The site on the Marinococcus glycerol operon regulatory protein poses a mixed chemical problem: a binder has to cover exposed phenylalanine, proline and valine side chains while accommodating the arginines and glutamates around them.

Target sequence: MNTNGTVQSVDRALRIIDLLAEAPEGMGVTELANRLNVSKSTVHRLLASLLQKGYVKQGNERDVYTLGFTFMEMGERVAESIDVRKAAGDIIHDLAKATASTVHLVQLEGAQVVYIDKVETYARLRLFSRVGRKAPLYCTGVGKALLAFQPPHVQDKLLGEQEMIRHTPHTITSKEAMMPELDKIAQEGVAYDREEHELGVTCVAAPIFDFHRRAVAAVSVTMPHMNAETIDWEKTVLQVQRAAVSISRELGH

Starting design, a helical minibinder of 63 residues: SPDEIYFRFYLGIISKYIKDLNPESLKEFEKEVYRLVIGDEFSSFDDFFDKAMAKINELKRRQ

Backbone model:
């Protein structure tokens, strides 16, 4: 509930942005007004401000609005400031080519990962990953890779900050069950997600360390689960680990 | 400490890949690690890791 400590007009403008992000064909003023439970005149004023800055654009039809090109520019500026993304460079493209699989690059943000880069090489695998989107730590290969290489007090804090919701029959849903998994990841230098977040999807991930030797990011290879039955796991895991090591070196030097 | 956790990742990788070495190869690997450390024959931890992994690959090819 947005009552104190925020600015209502800003909250409403941000809600318009969120609604338009969910509607690629756009929304009109009447629908926006209904969804925000405000007058059409209020929506018009909010859209006028957003239009002036390019955060929304108006289509060929009157009263239809979509997200504007300013978000593209802002996304590029954010991406340019991410050291891990710059360090990853061609390394993740080479990994994607070598494994014929989708590669994800993520960064640790609070108790979640954020997808900061992606190289798609398998058009038929429909993933819910999108650059900028967040995902849980406990049920993703990248998340478990990051967790396994945190100090114990940080592991405990991160695991305690969220309910471990069951996404599939394979999801690890308790701290007690997770700790042996994290120990195994630490012993092997690799994390697996075997249908734990999404049925039919398998991933393998390794952590990336910054200049201060802290695990701050992770890289993964993701594939359809049926491909996991025919893959050379020793080779694939080593390729992911080598990519993680290479990216970490770029961050340290 | 961050250093301990950082080194655990790299040592974990080495540990994973020496598991398939036969006892004679493992002994030879341990000798190489001793030589690198005592002889100061690496310029950085990265160089040490690369040399260790190269030796593992060599030994796997021979057995």
């Amino acid at each position: 509930m947005n009552t104190n400590g925020t600015v209502q007009s800003v909250d409403r403008a941000l809600r318009i942005i969120d609604l338009l992000a969910e509607a690629p064909e756009g929304m009109g003023v009447t629908e926006l007004a209904n969804r925000l439970n405000v007058s059409k005149s209020t929506v018009h004023r909010l859209l006028a401000s957003l239009l002036q800055k390019g955060y929304v654009k108006q289509g060929n039809e009157r009263d239809v609005y979509t997200l504007g090109f300013t978000f593209m520019e802002m996304g590029e500026r954010v991406a340019e400031s991410i050291d891990v993304r710059k360090a990853a460079g061609d390394i993740i493209h080479d990994l994607a080519k070598a494994t014929a699989s989708t590669v994800h690059l993520v960064q640790l943000e609070g108790a979640q990962v954020v997808y900061i880069d992606k190289v798609e090489t398998y058009a038929r695998l429909r993933l819910f990953s999108r650059v900028g989107r967040k995902a849980p730590l406990y049920c993703t290969g990248v998340g478990k890779a990051l967790l396994a290489f945190q100090p114990p007090h940080v592991q405990d804090k991160l695991l305690g900050e969220q309910e471990m919701i069951r996404h599939t029959p394979h999801t690890i849903t308790s701290k007690e069950a997770m700790m042996p998994e994290l120990d195994k990841i630490a012993q092997e230098g690799v994390a697996y997600d075997r249908e734990e977040h999404e049925l039919g999807v398998t991933c393998v991930a390794a952590p990336i360390f910054d200049f201060h030797r802290r695990a701050v990011a992770a890289v993964s290879v993701t594939m359809p689960h049926m491909n996991a039955e025919t893959i050379d796991w020793e080779k694939t895991v080593l390729q992911v680990q080598r990519a993680a090591v290479s990216i970490s070196r770029e961050l340290g030097h | 400490s961050p250093d301990e956790i950082y080194f655990r990742f790299y040592l974990g990788i080495i540990s994973k890949y020496i598991k398939d070495l036969n006892p004679e190869s493992l002994k030879e690997f341990e000798k190489e690690v001793y030589r690198l450390v005592i002889g100061d024959e690496f310029s950085s931890f990265d160089d040490f890791f690369d040399k260790a992994m190269a030796k593992i690959n060599e030994l796997k090819r021979r057995q």

All structures and effects on binding described here are computed, not measured. Each variant derives from the working design, the best so far, and residues belong to the binder unless assigned to the target.

With Phe9Val in helix 1, the binder is predicted to bind far more weakly than the starting design. Phe9 rests against a largely nonpolar patch of target Phe149, Gly189, Ala206, Pro207 and Phe209. The variant cannot be placed reliably, plausibly because valine is too short to fill this patch.

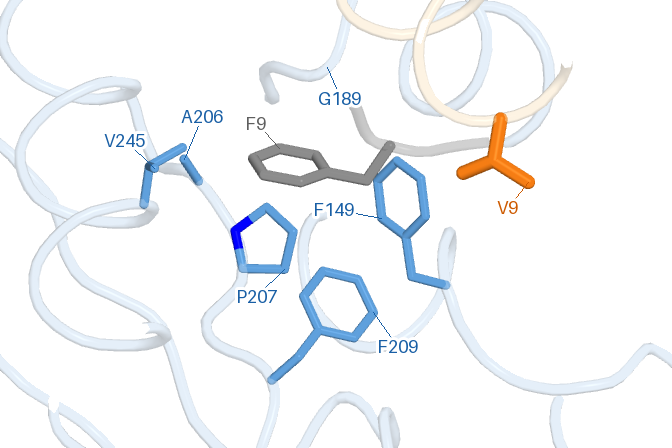
Phe9Val overlaid on the earlier pose near target Phe149, Pro207 and Phe209, with the old side chain gray, the new one orange and target residues blue. Dashes in these pictures mark polar contacts in a single prediction; some don't hold up in repeat predictions, and the text doesn't count them.

Tyr6Ala, also in helix 1, is predicted to be highly detrimental to binding. The tyrosine lies against target Phe209 and Arg213. A methyl group probably leaves that surface uncovered, and no dependable binding mode emerges.

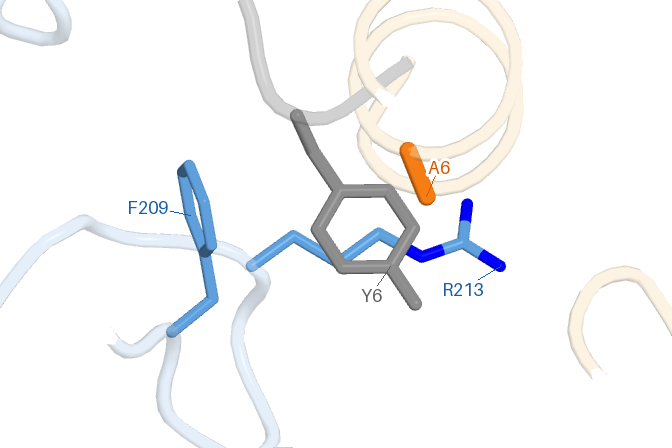
Tyr6Ala overlaid on the earlier pose beside target Phe209 and Arg213.

When Asp46Leu is modeled in helix 3, the stability of the complex is essentially unaffected. Aspartate forms a salt bridge and a backbone hydrogen bond with target Arg249, whereas leucine leans on target His253. The new packing may offset the lost polar contacts, and Asp46 stays.

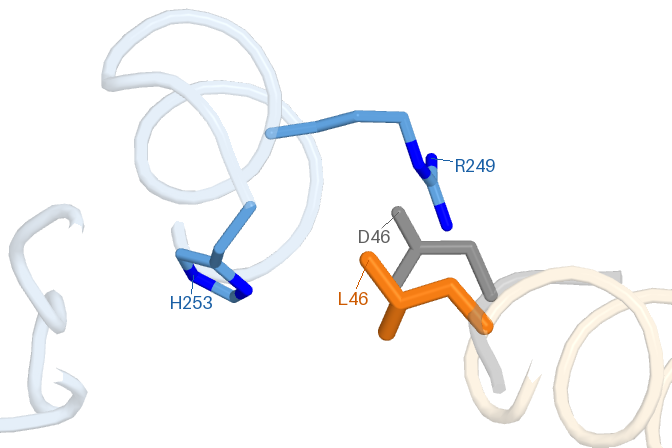
Asp46Leu with target Arg249 and His253.

The Lys16Ile + Asp20Asn variant's predicted affinity decreases sharply. Lys16 in helix 1 contacts target Glu188, while Asp20 in the following loop sits near the like charge of target Glu234. Losing a lysine beside acidic residues may outweigh any relief of repulsion, but the variant's placement is uncertain and neither substitution is isolated.

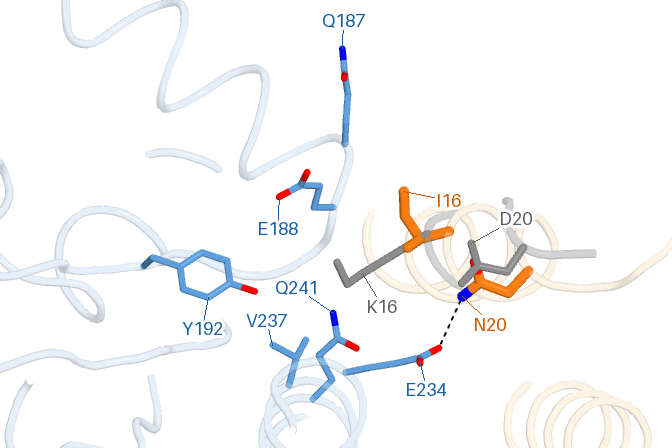
Lys16Ile + Asp20Asn near target Glu188 and Glu234.

With Gly12Gln in helix 1, the binder is expected to outbind the working design. Glycine only grazes target residues 186 to 189, whereas glutamine reaches target Gln187 and Glu188. The binder also shifts: Ile38 gains a backbone hydrogen bond to target Arg213, and target Arg249 gains a salt bridge from Asp40 and a backbone hydrogen bond from Phe42. Phe7, Lys16 and Tyr17 lose packing against target Arg213, Glu188 and Glu234, respectively. The benefit may owe as much to this repositioning as to glutamine's own contacts. Gly12Gln is carried forward.

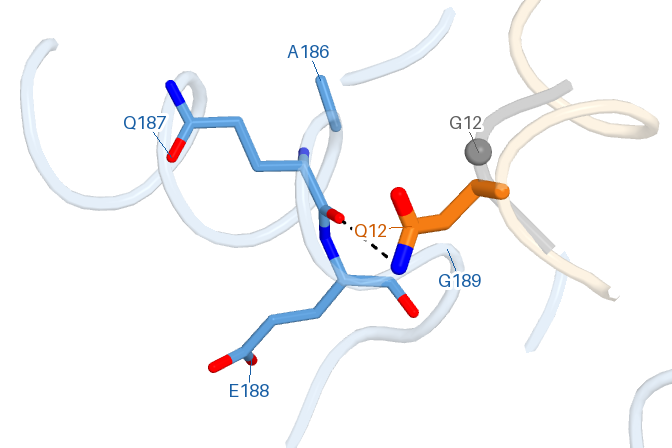
Gly12Gln with target Ala186, Gln187, Glu188 and Gly189.

With Pro2Asn + Gly39Lys, the binder is predicted to bind more strongly than the working design. At the start of helix 1, proline scarcely reaches target His212 and Arg213, while asparagine settles against that arginine. Position 39 in helix 2 makes no persistent target contact before or after, so any contribution from lysine is probably indirect. Both substitutions are kept.

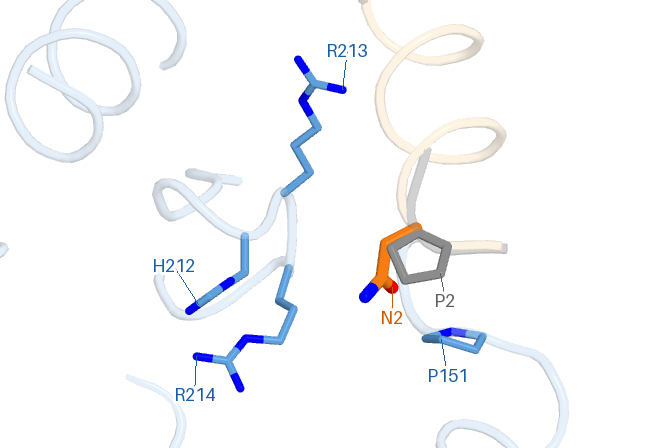
Pro2Asn with target Pro151, His212, Arg213 and Arg214.

Applied to this design, Lys16Pro is predicted to be severely detrimental. Lys16 now only brushes target Glu234, so lost contact hardly explains why the variant finds no settled position. Proline lacks a backbone amide hydrogen and probably disrupts helix 1.

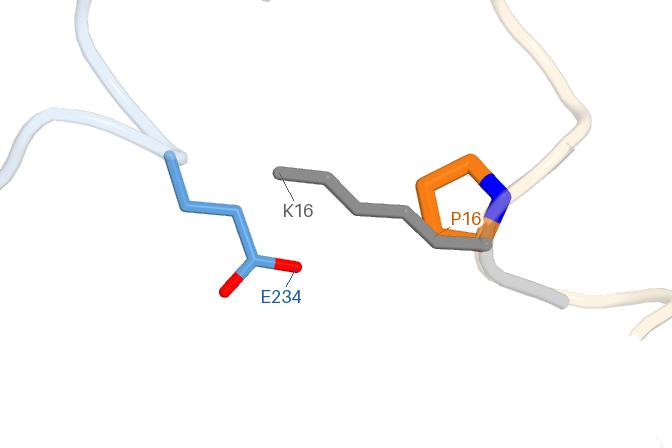
Lys16Pro overlaid on the earlier pose near target Glu234.

When Ile38Gln is modeled in helix 2, the complex is about as stable as before. The backbone hydrogen bond to target Arg213 persists, and a further hydrogen bond replaces isoleucine's packing there. Val37 gains a backbone hydrogen bond to the same arginine and Asn2 meets target Arg214, without net benefit. Ile38 stays.

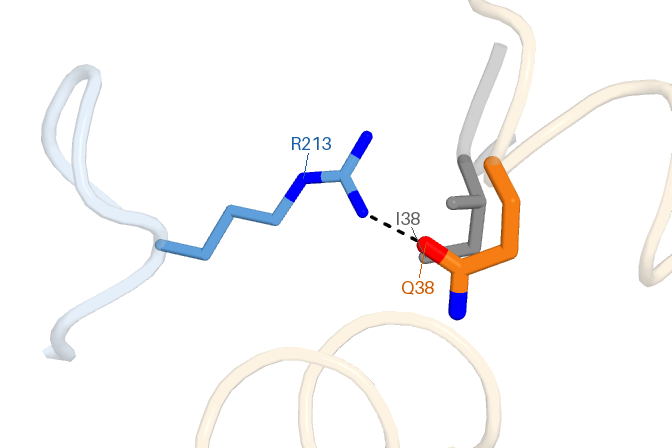
Ile38Gln with target Arg213.

The Ile14Met + Lys16Pro variant's computed affinity falls steeply. Ile14 has no lasting contact with the target and Lys16 very little, yet the variant has no well-defined bound arrangement. Proline alone suffices for such a loss, so this design says little about methionine.

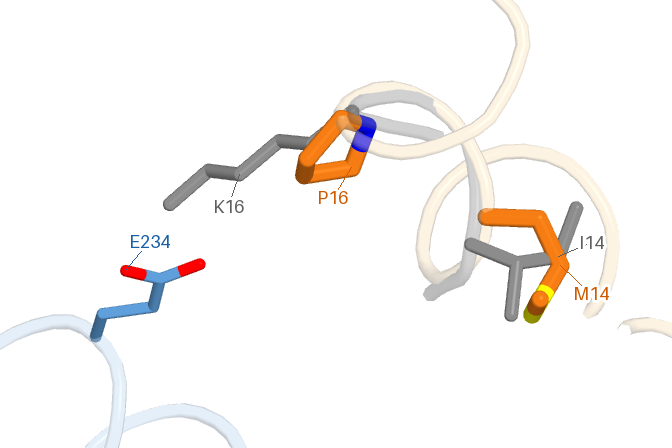
Ile14Met + Lys16Pro overlaid on the earlier pose near target Glu234.

With Ile5Met + Ile38Gln + Ser43Tyr included, the binder is expected to fall far short of the working design. Ile5 in helix 1 fits against target Phe149, Gln150 and Pro151, and loop residue Ser43 makes a backbone hydrogen bond to target Arg249. The variant's contacts cannot be assigned. Since Ile38Gln alone is neutral, the loss probably involves the flexible methionine, the bulky tyrosine or both.

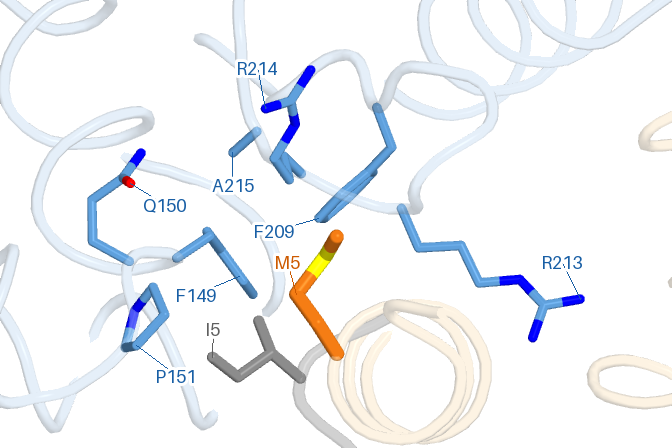
Ile5Met overlaid on the earlier pose near target Phe149, Gln150 and Pro151.

With Gln12Leu + Ile38Trp, predicted binding is far weaker than that of the working design. Leucine retains glutamine's contact with target Gln187 and adds target Phe149, Ala186 and Gly189, while Asn2 reaches target Pro151 and Arg214. Tryptophan still touches target Arg213 but loses the backbone hydrogen bond, and Ser43 loses its bond to target Arg249. The added packing apparently does not compensate, though neither substitution can be blamed alone.

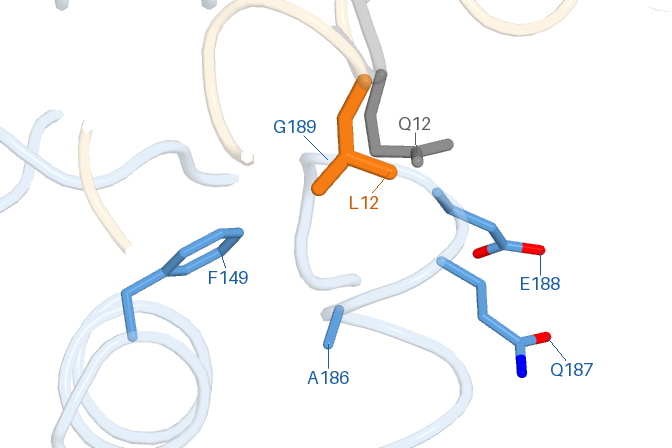
Gln12Leu with target Phe149, Ala186, Gln187 and Gly189.

Asn2Phe + Tyr6Asn + Ile38Met is predicted to be detrimental to binding. Phe2 contacts target Pro151 and Arg214 in place of target Arg213. Asn6 still meets target Phe209 and adds hydrogen bonds to target Arg213 and His253, while Met38 preserves isoleucine's contacts. Tyr10 also reaches target His253, and Val37 bonds to target Arg213. These gains do not explain the decline, which may reflect a small polar residue at position 6 or the altered contacts at position 2.

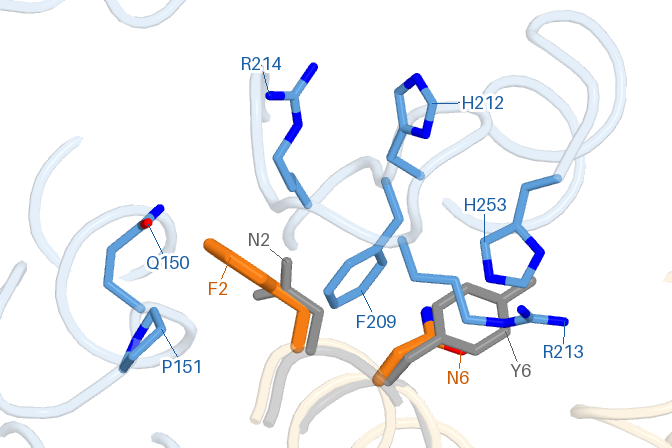
Asn2Phe + Tyr6Asn with target Pro151, Phe209, Arg213, Arg214 and His253.

When Asn2Met + Phe45Ser + Asp46Trp is modeled, the complex is greatly destabilized. In the working design, Asn2 touches target Arg213, Phe45 in helix 3 covers target Leu238, Gln241, Arg242 and Val245, and Asp46 pairs with target Arg242. The variant has no trustworthy placement. Removing both the ring and the charge from helix 3 is a plausible cause.

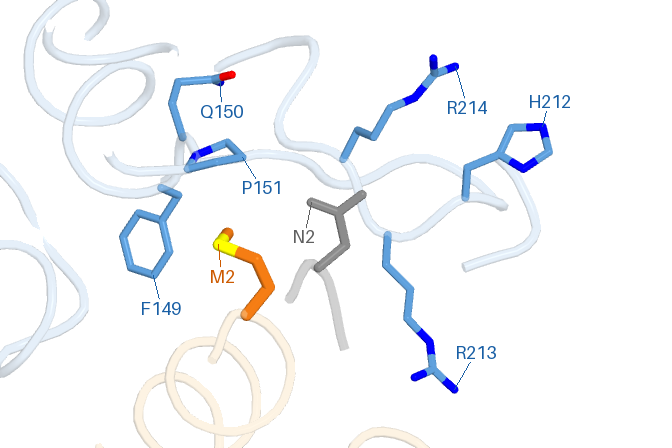
Asn2Met with target Pro151, His212, Arg213 and Arg214.

The Tyr6Arg + Asp40His + Phe42Lys variant's predicted affinity drops heavily. It gives up the tyrosine beside target Phe209 and Arg213, along with the loop's salt bridge and aromatic packing at target Arg249. Its bound geometry is unresolved, but positive charges introduced near these arginines would probably be repelled.

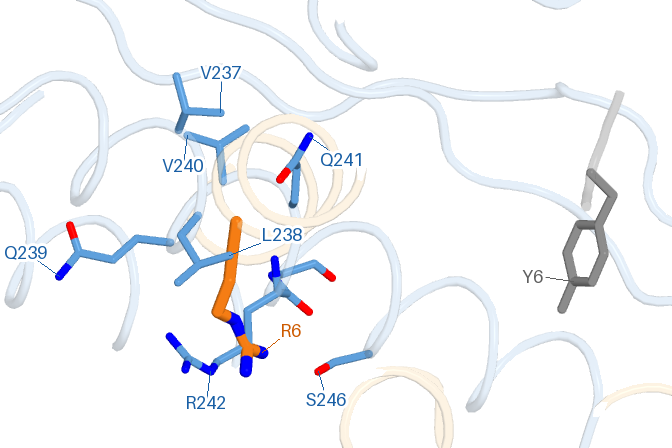
Tyr6Arg overlaid on the earlier pose, with target Leu238, Gln241 and Arg242 among the residues drawn.

With Tyr6Leu + Gln12Gly + Ile14Met, the binder is expected to outbind the working design. Leucine keeps tyrosine's contacts with target Phe209 and Arg213 and adds target His253, suggesting that nonpolar bulk matters more here than a ring. Gly12 gives up the packing against target Gln187, and Met14 makes no sustained target contact. Asn2 gains a hydrogen bond to the backbone of target His212, Tyr10 gains one to target His253, and Phe9 reaches target Val245, although Ser43 loses its bond to target Arg249. All three substitutions are kept, their separate contributions unknown.

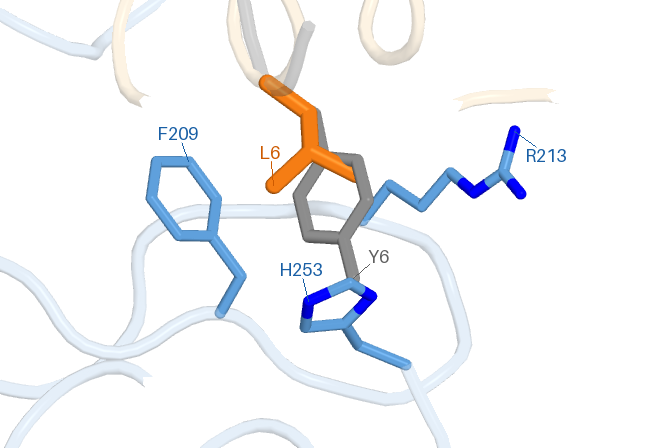
Tyr6Leu with target Phe209, Arg213 and His253.

This design is the best overall and is predicted to bind far better than the starting design, through a confidently modeled interface. Its net changes are Pro2Asn + Tyr6Leu + Ile14Met + Gly39Lys.

Final sequence: SNDEILFRFYLGIMSKYIKDLNPESLKEFEKEVYRLVIKDEFSSFDDFFDKAMAKINELKRRQ

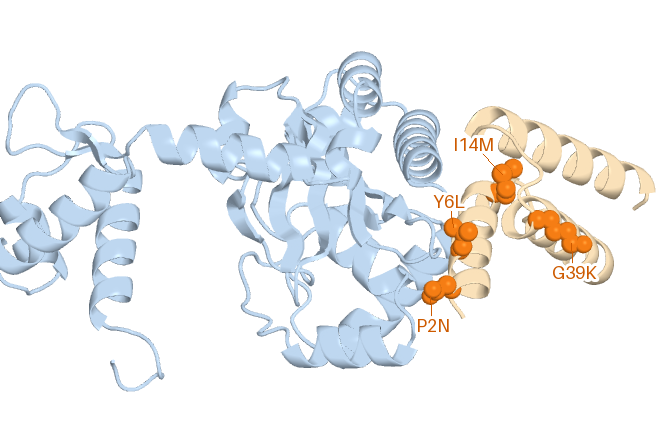
The final complex, with the target pale blue, the binder pale orange and side chains that differ from the start as orange spheres.

The predictions favor a nonpolar face on helix 1, with Ile5, a large ring at position 9 and a substantial hydrophobic residue such as leucine at position 6 covering the region around target Phe149 and Phe209. Tyr10 and Phe45 extend this face over target Val245. At the rim, they favor polar partners for the target's arginines: Asn2, Asp3 and a backbone hydrogen bond from position 38 for target Arg213, and Asp40 and a backbone hydrogen bond from Phe42 for target Arg249. Asp46 pairs with target Arg242, although leucine is tolerated there in the starting pose. Position 12 can be glycine or glutamine, depending on context. The predictions disfavor small side chains at positions 6 and 9 and proline at position 16. Less certainly, since the evidence comes from combined substitutions, they also disfavor removing Phe45, placing positive charge beside the target's arginines and adding hydrophobic bulk at positions 12 and 38 together.